Student: What surface does this binder cover on the activation region of the vitamin B12 dependent methionine synthase from Eubacterium?

Target: MKITSINRDEALRYLGYKDNINIDNLTPILDKCENELLKAIEPRFIYKFFPIKKINDTIQVENTSLVLTGNSILNHLNGCYGVILLSATLSMGADKVISEHQVNDMTSALILDSMASTAIEQVCDTAEKEIREKISKDNFMTWRFSPGYGDLPITIQREFVRVTDAEKRIGLTVNEGGILLPRKSVTAIIGLSKEPIPKQRRGCAYCNMNKTCQFRKGGTHCGF

Starting binder: MREAERELLRRAKRIVRRRADELERRAADGSLGEAERRYARELAERMREQFDRVERKARTDLGV

Predicted starting complex, target first:
């Protein structure tokens, strides 16, 4: 897949800018950084559907060894019959171009980093759109929920990557501590239900990073 | 451009500091498992490294 532009409003929110702030003086460096990032990235994603089964206070992802624990994910998937496990990355080029600028051009490195964080969310949005086109109209999708958020253990990250075949298919790995490599990558769980899912039940009320959600006015994703 | 870059550095410094503090609080949260605290600690360390780079650039460019 290919990303042709970066949502600059979202990228600037990662840097603490609000919608109504004049940034015309930044346009030349934003143009330069966007062009460099778009040339460096190789966006990829993979997703797989699995039925789920609630067993006691856990959720078994059927046909896998993946077990989801924690109250946050249990509430998030309430009423869901299945999950889509999504793995996405900008590939190594994003990490590389950011680190190269950190040596002598920290301003560009900060902009590139924010643009890359926006870009990986755009990749996930594209994957979600593709998923919605493939599933029947009587299915409803939850918001994306990632390992390590809330009380969902980060320890499932390695098995998550393995179950989606992300290393072989998209070059996404995880270190011993659960950090994704490349760094501009996402793993996320999307619940599937036959019943409508209330927005408020899936929103910021379950987010441990509630203070950082202030960057999301006008945005679409919690903590992403 | 130079004043716009200074403003960007001021904002980035605040954001990175806030995020590092949040991750450090999570790393010290006794209600979390050790793996979750270690994960938060590693992320906090990386954010502190970024903060140090931002502060060094700000000192050079902003005179603070």
């Amino acid at each position: 897949m290919k990303i042709t532009s970066i949502n600059r409003d979202e990228a600037l929110r990662y840097l603490g800018y609000k919608d109504n702030i004049n940034i015309d003086n930044l346009t030349p460096i934003l143009d330069k950084c966007e062009n460099e990032l778009l040339k460096a990235i190789e966006p990829r994603f993979i997703y797989k559907f699995f039925p789920i089964k609630k067993i006691n206070d856990t959720i078994q992802v059927e046909n896998t060894s993946l077990v989801l624990t924690g109250n946050s994910i249990l509430n998030h998937l309430n009423g869901c019959y299945g999950v889509i496990l999504l793995s996405a990355t900008l590939s190594m080029g994003a990490d590389k171009v950011i680190s190269e600028h950190q040596v002598n051009d920290m301003t560009s490195a900060l902009i590139l980093d924010s643009m890359a964080s926006t870009a990986i969310e755009q990749v996930c949005d594209t994957a979600e759109k593709e998923i919605r086109e493939k599933i029947s109209k009587d299915n409803f999708m939850t918001w994306r929920f990632s390992p390590g958020y809330g009380d969902l253990p980060i320890t499932i990250q390695r098995e998550f990557v393995r179950v989606t075949d992300a290393e072989k298919r998209i070059g996404l790995t995880v270190n011993e501590g659960g950090i994704l490599l490349p760094r501009k990558s996402v793993t996320a769980i999307i619940g599937l239900s036959k019943e409508p899912i209330p927005k408020q039940r899936r929103g910021c009320a379950y987010c441990n990073m509630n203070k950082t959600c202030q960057f999301r006015k006008g945005g679409t994703h919690c903590g992403f | 451009m130079r004043e716009a870059e200074r403003e960007l550095l001021r904002r980035a410094k605040r954001i990175v500091r806030r995020r590092a503090d949040e991750l450090e609080r999570r790393a010290a949260d006794g209600s979390l498992g050790e793996a979750e605290r270690r994960y938060a600690r590693e992320l906090a360390e990386r954010m502190r490294e970024q903060f140090d780079r931002v502060e060094r650039k700000a000192r050079t460019d902003l005179g603070v």

Tutor: Its two helices cover a largely hydrophobic patch around target L15, M106, L110 and I111, and reach across to I154 and I179. All structures and binding effects here are predictions, not measurements, and may be mistaken.

Student: What happens to binding if we go with E5→D and R19→I?

Tutor: It is predicted to get much weaker. Binder E5 originally rests against target T107, while binder R19 has no consistent partner. The mutant cannot be placed reliably, and those sparse starting contacts don't explain why.

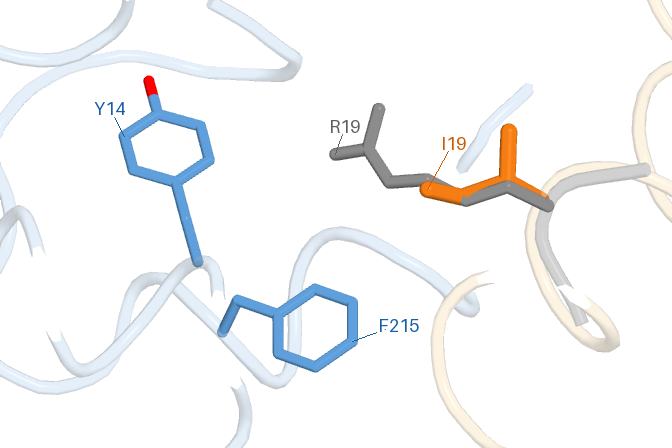
R19→I near target Y14 and F215, overlaid on the working design's pose, with the old side chain gray, the new orange and target residues blue. Each close-up shows one of several predicted models, with close polar atoms joined by dashes; a bond that most other predictions lack is treated as absent in the text.

Student: Do I15→Y and Y39→M improve complementarity at the interface?

Tutor: No, modelled binding worsens greatly. The binder sits differently: Y15 leaves target G16 behind and hydrogen-bonds to Q102 and D113. Binder M39 loses the tyrosine's contacts with target I154, G178 and I179, so the new bonds apparently cannot make up for what is lost.

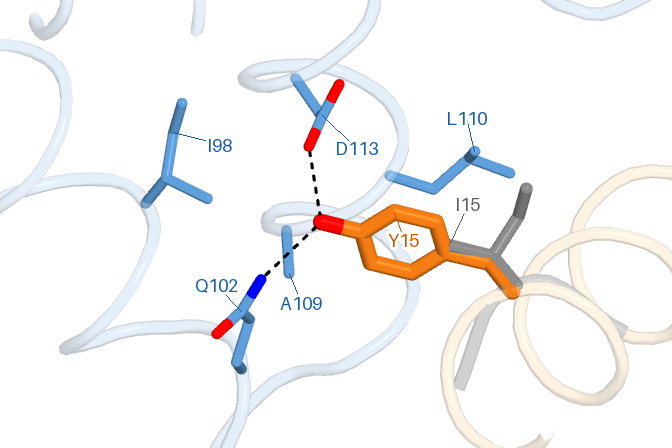
I15→Y near target Q102, L110 and D113, with the old binder overlaid on the new pose.

Student: If the binder carried L8→K and A35→I, would binding get stronger?

Tutor: No, it would be expected to weaken sharply. No dependable pose emerges. Binder L8 nestles among target L15, L26, T107, L110 and I111, a greasy pocket that probably suits a charged lysine poorly. Binder A35 only grazes target I154 and T155, but its substitution could contribute too.

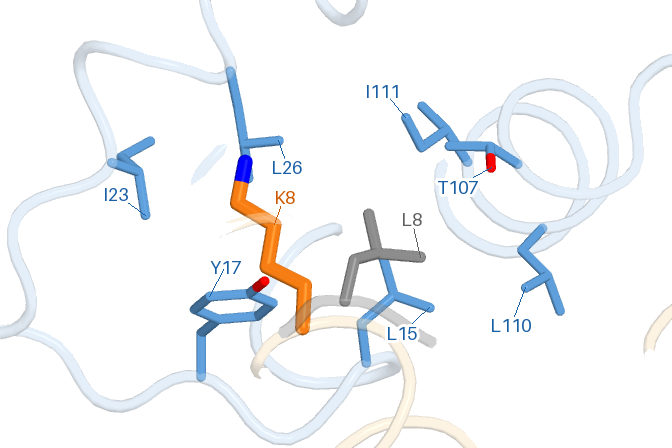
L8→K among target L15, L26, L110 and I111, overlaid on the working design's pose.

Student: Tell me whether M1→Q and L43→F improve affinity.

Tutor: No, predicted affinity drops steeply. Binder M1 lies against target P28 and I29, and binder L43 against target I179. Added polarity at one contact or bulk at the other might hurt, but the mutant's placement is too uncertain to say.

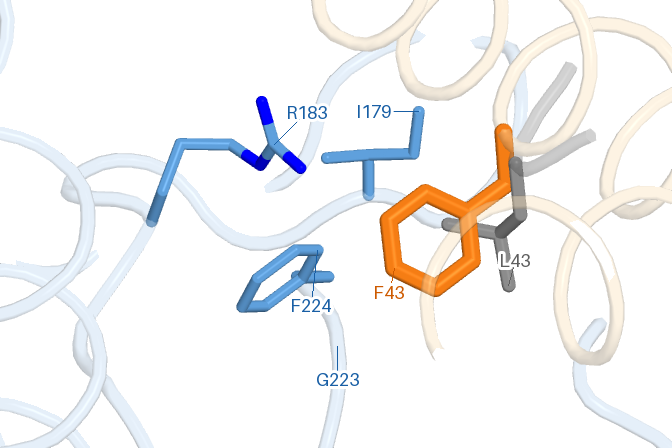
L43→F near target I179 and R183.

Student: What happens with Y39→R and K57→R?

Tutor: Computed binding gets far weaker. Again, no reliable pose is found. Binder K57, which touches target M106, keeps its charge as arginine. Putting a charge in place of the ring beside target I154 and I179 seems the likelier problem.

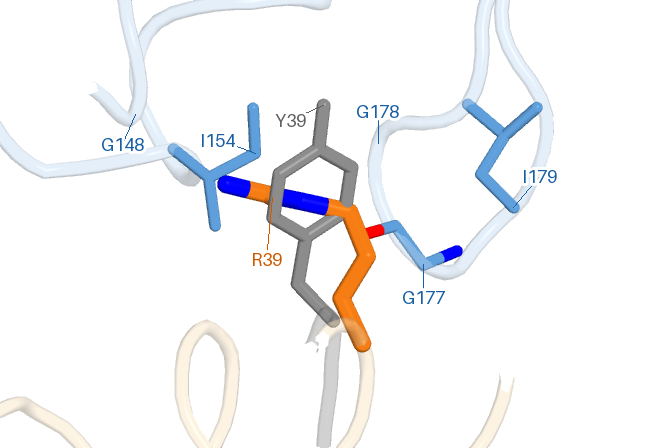
Y39→R near target I154, G178 and I179, overlaid on the working design's pose.

Student: Do L9→T and Y39→M improve the fit?

Tutor: No, predicted binding worsens substantially. The model cannot settle on a placement. Binder L9 only brushes target T107 and L110, so suspicion falls more on position 39, where flexible methionine may be a poor substitute for a flat ring.

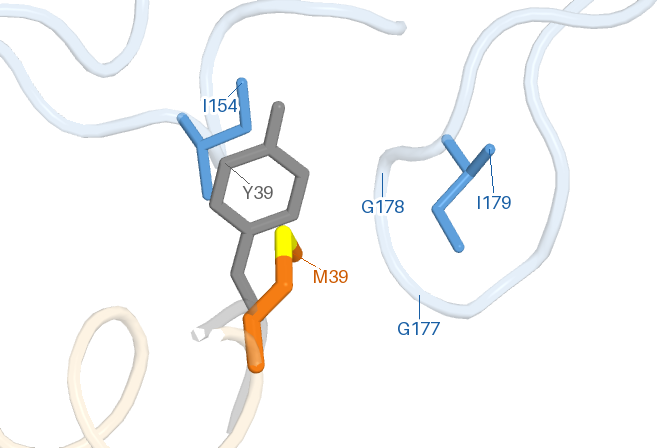
Y39→M near target I154, G178 and I179.

Student: With L8→F and I15→N, would binding get stronger?

Tutor: No, it would weaken greatly in the model. Binder F8 still occupies the pocket but loses the backbone hydrogen bond to target Y17. Binder N15 trades contact with target G16 for a bond to Y14's backbone. Binder A4, R11 and A12 each lose a contact too, suggesting the first helix sits less snugly.

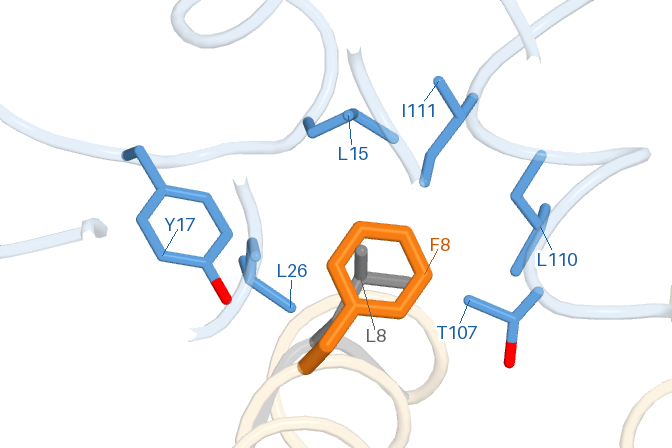
L8→F among target L15, Y17, L26, L110 and I111.

Student: Tell me whether L9→M and R46→K raise affinity.

Tutor: No, predicted affinity is steady. Binder M9 makes fuller contact with target L110, while binder R53 loses target Q102. Binder K46, like arginine, touches target I179 and keeps a positive charge near R183, so little changes chemically.

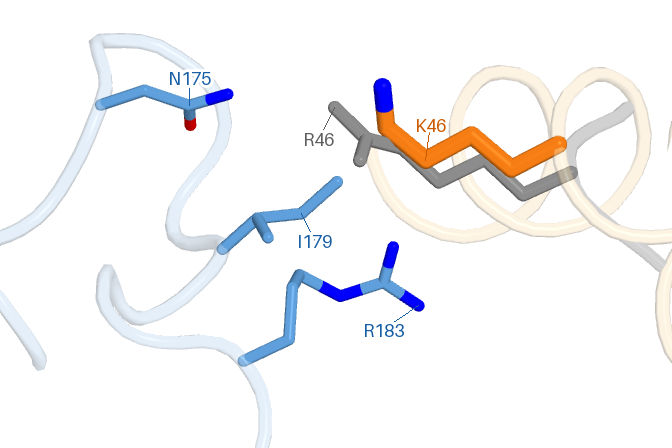
R46→K near target N175, I179 and R183.

Student: What do A35→L and Y39→R do to binding?

Tutor: It is expected to get much weaker. The binder adopts another pose, in which neither new residue holds on to the target. The grip around target I154 and I179 that the tyrosine provided is gone.

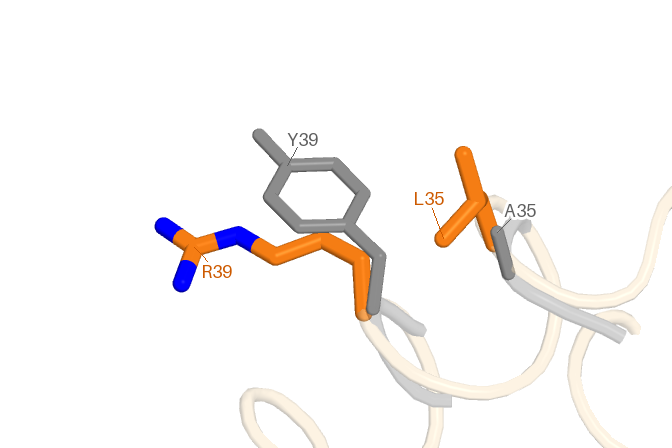
A35→L and Y39→R, with the old binder overlaid on the new pose and no target residue close enough to draw.

Student: Do R19→K and K57→D improve complementarity?

Tutor: No, computed binding is far worse. Binder K19 just grazes target Y14, and binder D57 still meets target M106, so the contacts don't explain it. Reversing the charge near target D105 might be unfavorable, but that is a guess.

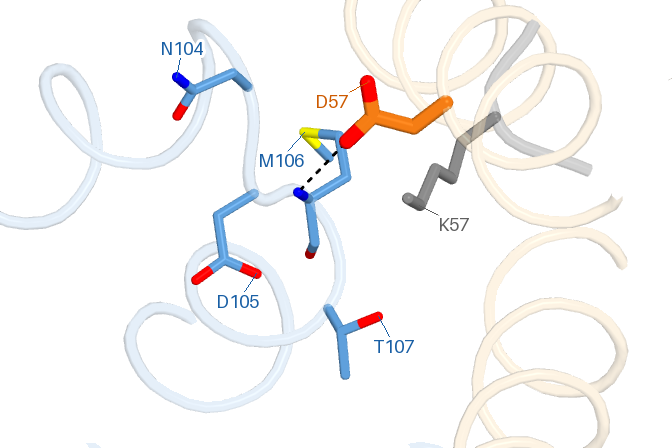
K57→D near target N104, D105 and M106.

Student: If the binder carried E5→M and E36→D, would it bind more strongly?

Tutor: No, predicted binding would stay about the same. Binder M5 adds target L26 and I29 to its T107 contact. Binder D36 keeps the bond to target I154's backbone and also nestles against that residue. Losses may offset this: binder E42 no longer bonds to target N175, and binder R53 leaves target Q102.

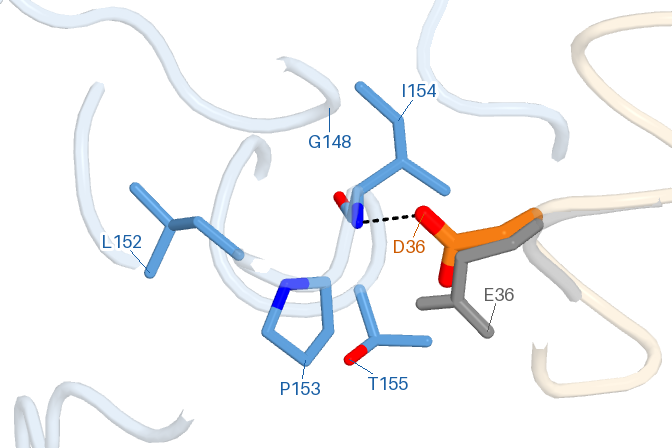
E36→D near target P153, I154 and T155.

Student: Tell me whether A35→N and R46→Q improve affinity.

Tutor: No, modelled affinity drops heavily. Binder N35 presses closer to target T155. Binder Q46 replaces charge repulsion with a hydrogen bond to target R183, though it loses I179. Those mostly attractive contacts don't account for so large a fall.

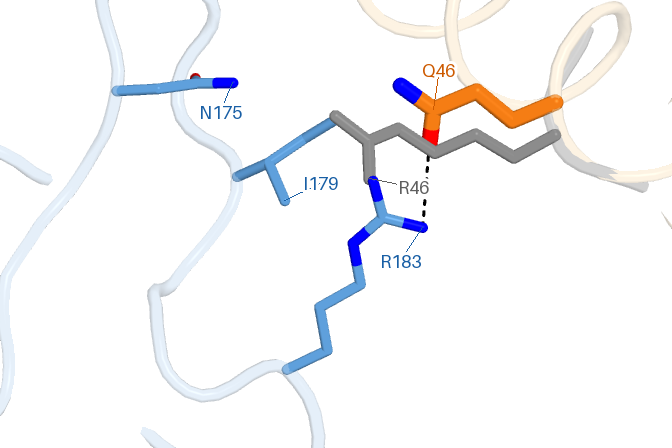
R46→Q near target N175, I179 and R183.

Student: What happens if we go with Y39→I and R46→Y?

Tutor: Predicted binding gets far weaker. There is no trustworthy pose. Both original binder residues touch target I179, and branched isoleucine may not reproduce the tyrosine's broad face there. Every mutant lacking Y39 so far fares badly, though each carries a second substitution.

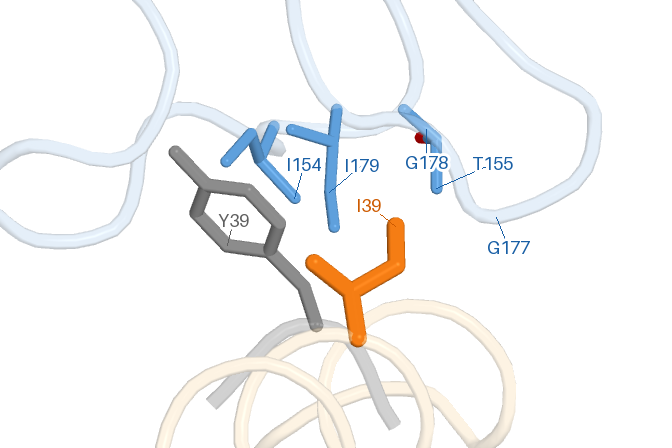
Y39→I near target I154, G178 and I179.

Student: Do L9→Y and V16→F improve complementarity?

Tutor: Yes, predicted binding improves. Where leucine only skimmed the surface, binder Y9 reaches target M106, whose sulfur-containing side chain pairs well with aromatic rings. Binder F16, like valine, has no consistent contact, though an indirect contribution is possible. Binder L62 gains target M106 as binder R53 loses it, and binder E5 now lies near the like-charged target D105. This mutant becomes the working design.

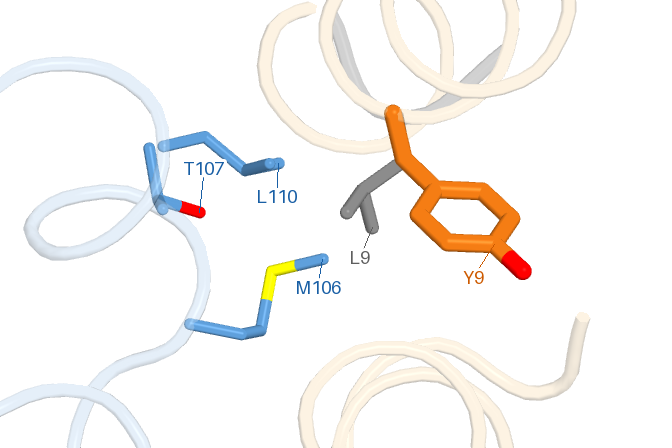
L9→Y near target M106, T107 and L110.

Student: If that design carried E5→R and E36→D, would binding get stronger?

Tutor: Yes, it would be expected to strengthen. Binder R5 gives up a hydrogen bond to target T107 but stays against it, and the repulsion from D105 disappears. Binder D36 adds close contact with target P153 and I154, and binder Y9 gains a bond to target T107's backbone, although a few other contacts lapse. E36→D brought no net gain alongside E5→M, so charge relief may matter, but neither substitution is isolated. Both join the working design.

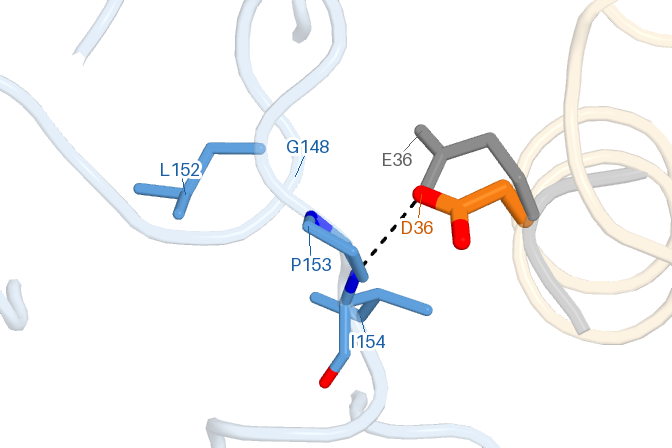
E36→D near target L152, P153 and I154.

Student: Tell me whether R46→Y and D61→E raise affinity.

Tutor: No, computed affinity is steady. Binder Y46 lies against target R183 as arginine did, without the like charge. Binder E61, where aspartate had no regular partner, only brushes target N104 and M106. The working design stays as it is.

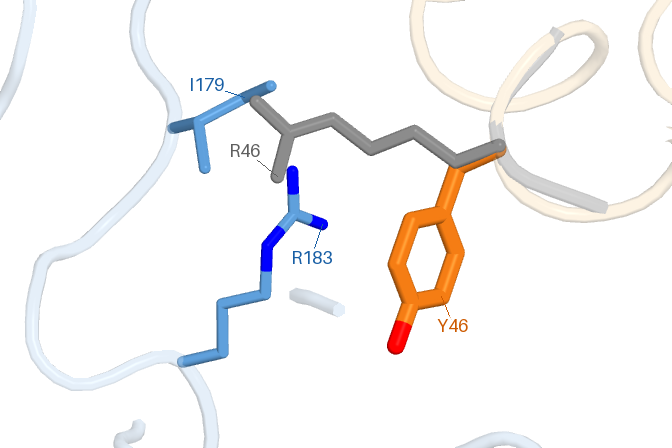
R46→Y near target I179 and R183.

Student: What happens with R46→Y and R53→L?

Tutor: Predicted binding is roughly unchanged. Binder Y46 again meets target R183, and binder L53 keeps arginine's contacts with target Q102 and M106, while binder I15 loses target L15. Neither positive charge seems essential, and neither substitution is kept.

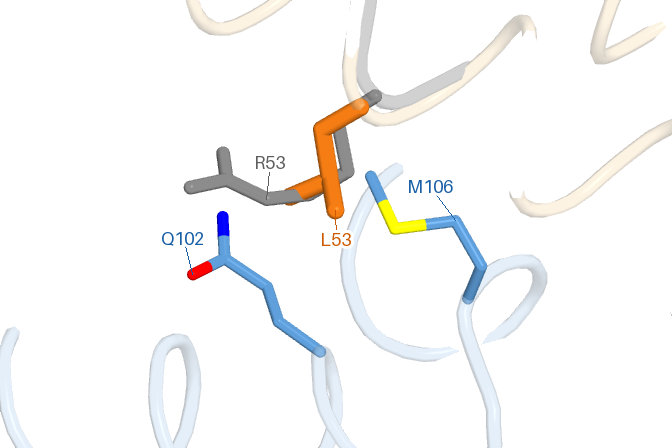
R53→L near target Q102 and M106.

Student: Which design comes out best overall?

Tutor: The one with E5→R, L9→Y, V16→F and E36→D. It is predicted to bind far better than the start, with a confidently modelled interface in which binder F16 also meets target L110.

Final binder: MREARRELYRRAKRIFRRRADELERRAADGSLGEADRRYARELAERMREQFDRVERKARTDLGV

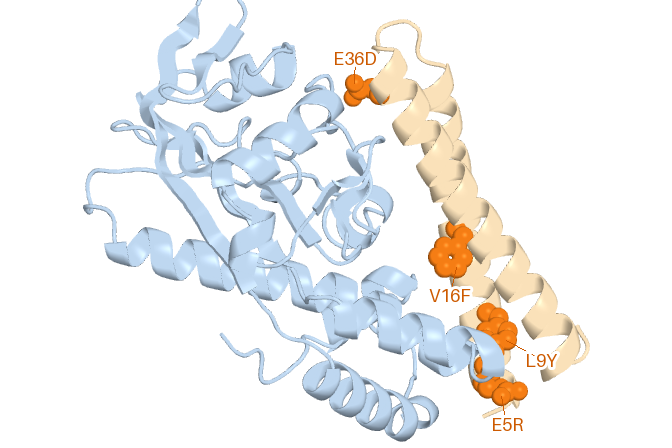
The final complex, with the target pale blue, the binder pale orange and side chains that differ from the start as orange spheres.

Student: So what does this target want from a binder?

Tutor: The predictions favor two apparent anchors: binder L8 in the pocket of target L15, L110 and I111, and binder Y39 across target I154, G178 and I179. They also favor aromatics at binder 9 and 16 along target M106 to L110, with arginine at binder 5 near target T107 and aspartate at binder 36 bonding to target I154's backbone. Binder R11 and R26 supply further bonds to the target's backbone, while positions 46 and 53 tolerate some variation.

Avoid charge or extra bulk at binder 8, losing the ring at 39, and probably acids near target D105. Since the substitutions come in pairs, each of these single-position preferences remains an inference.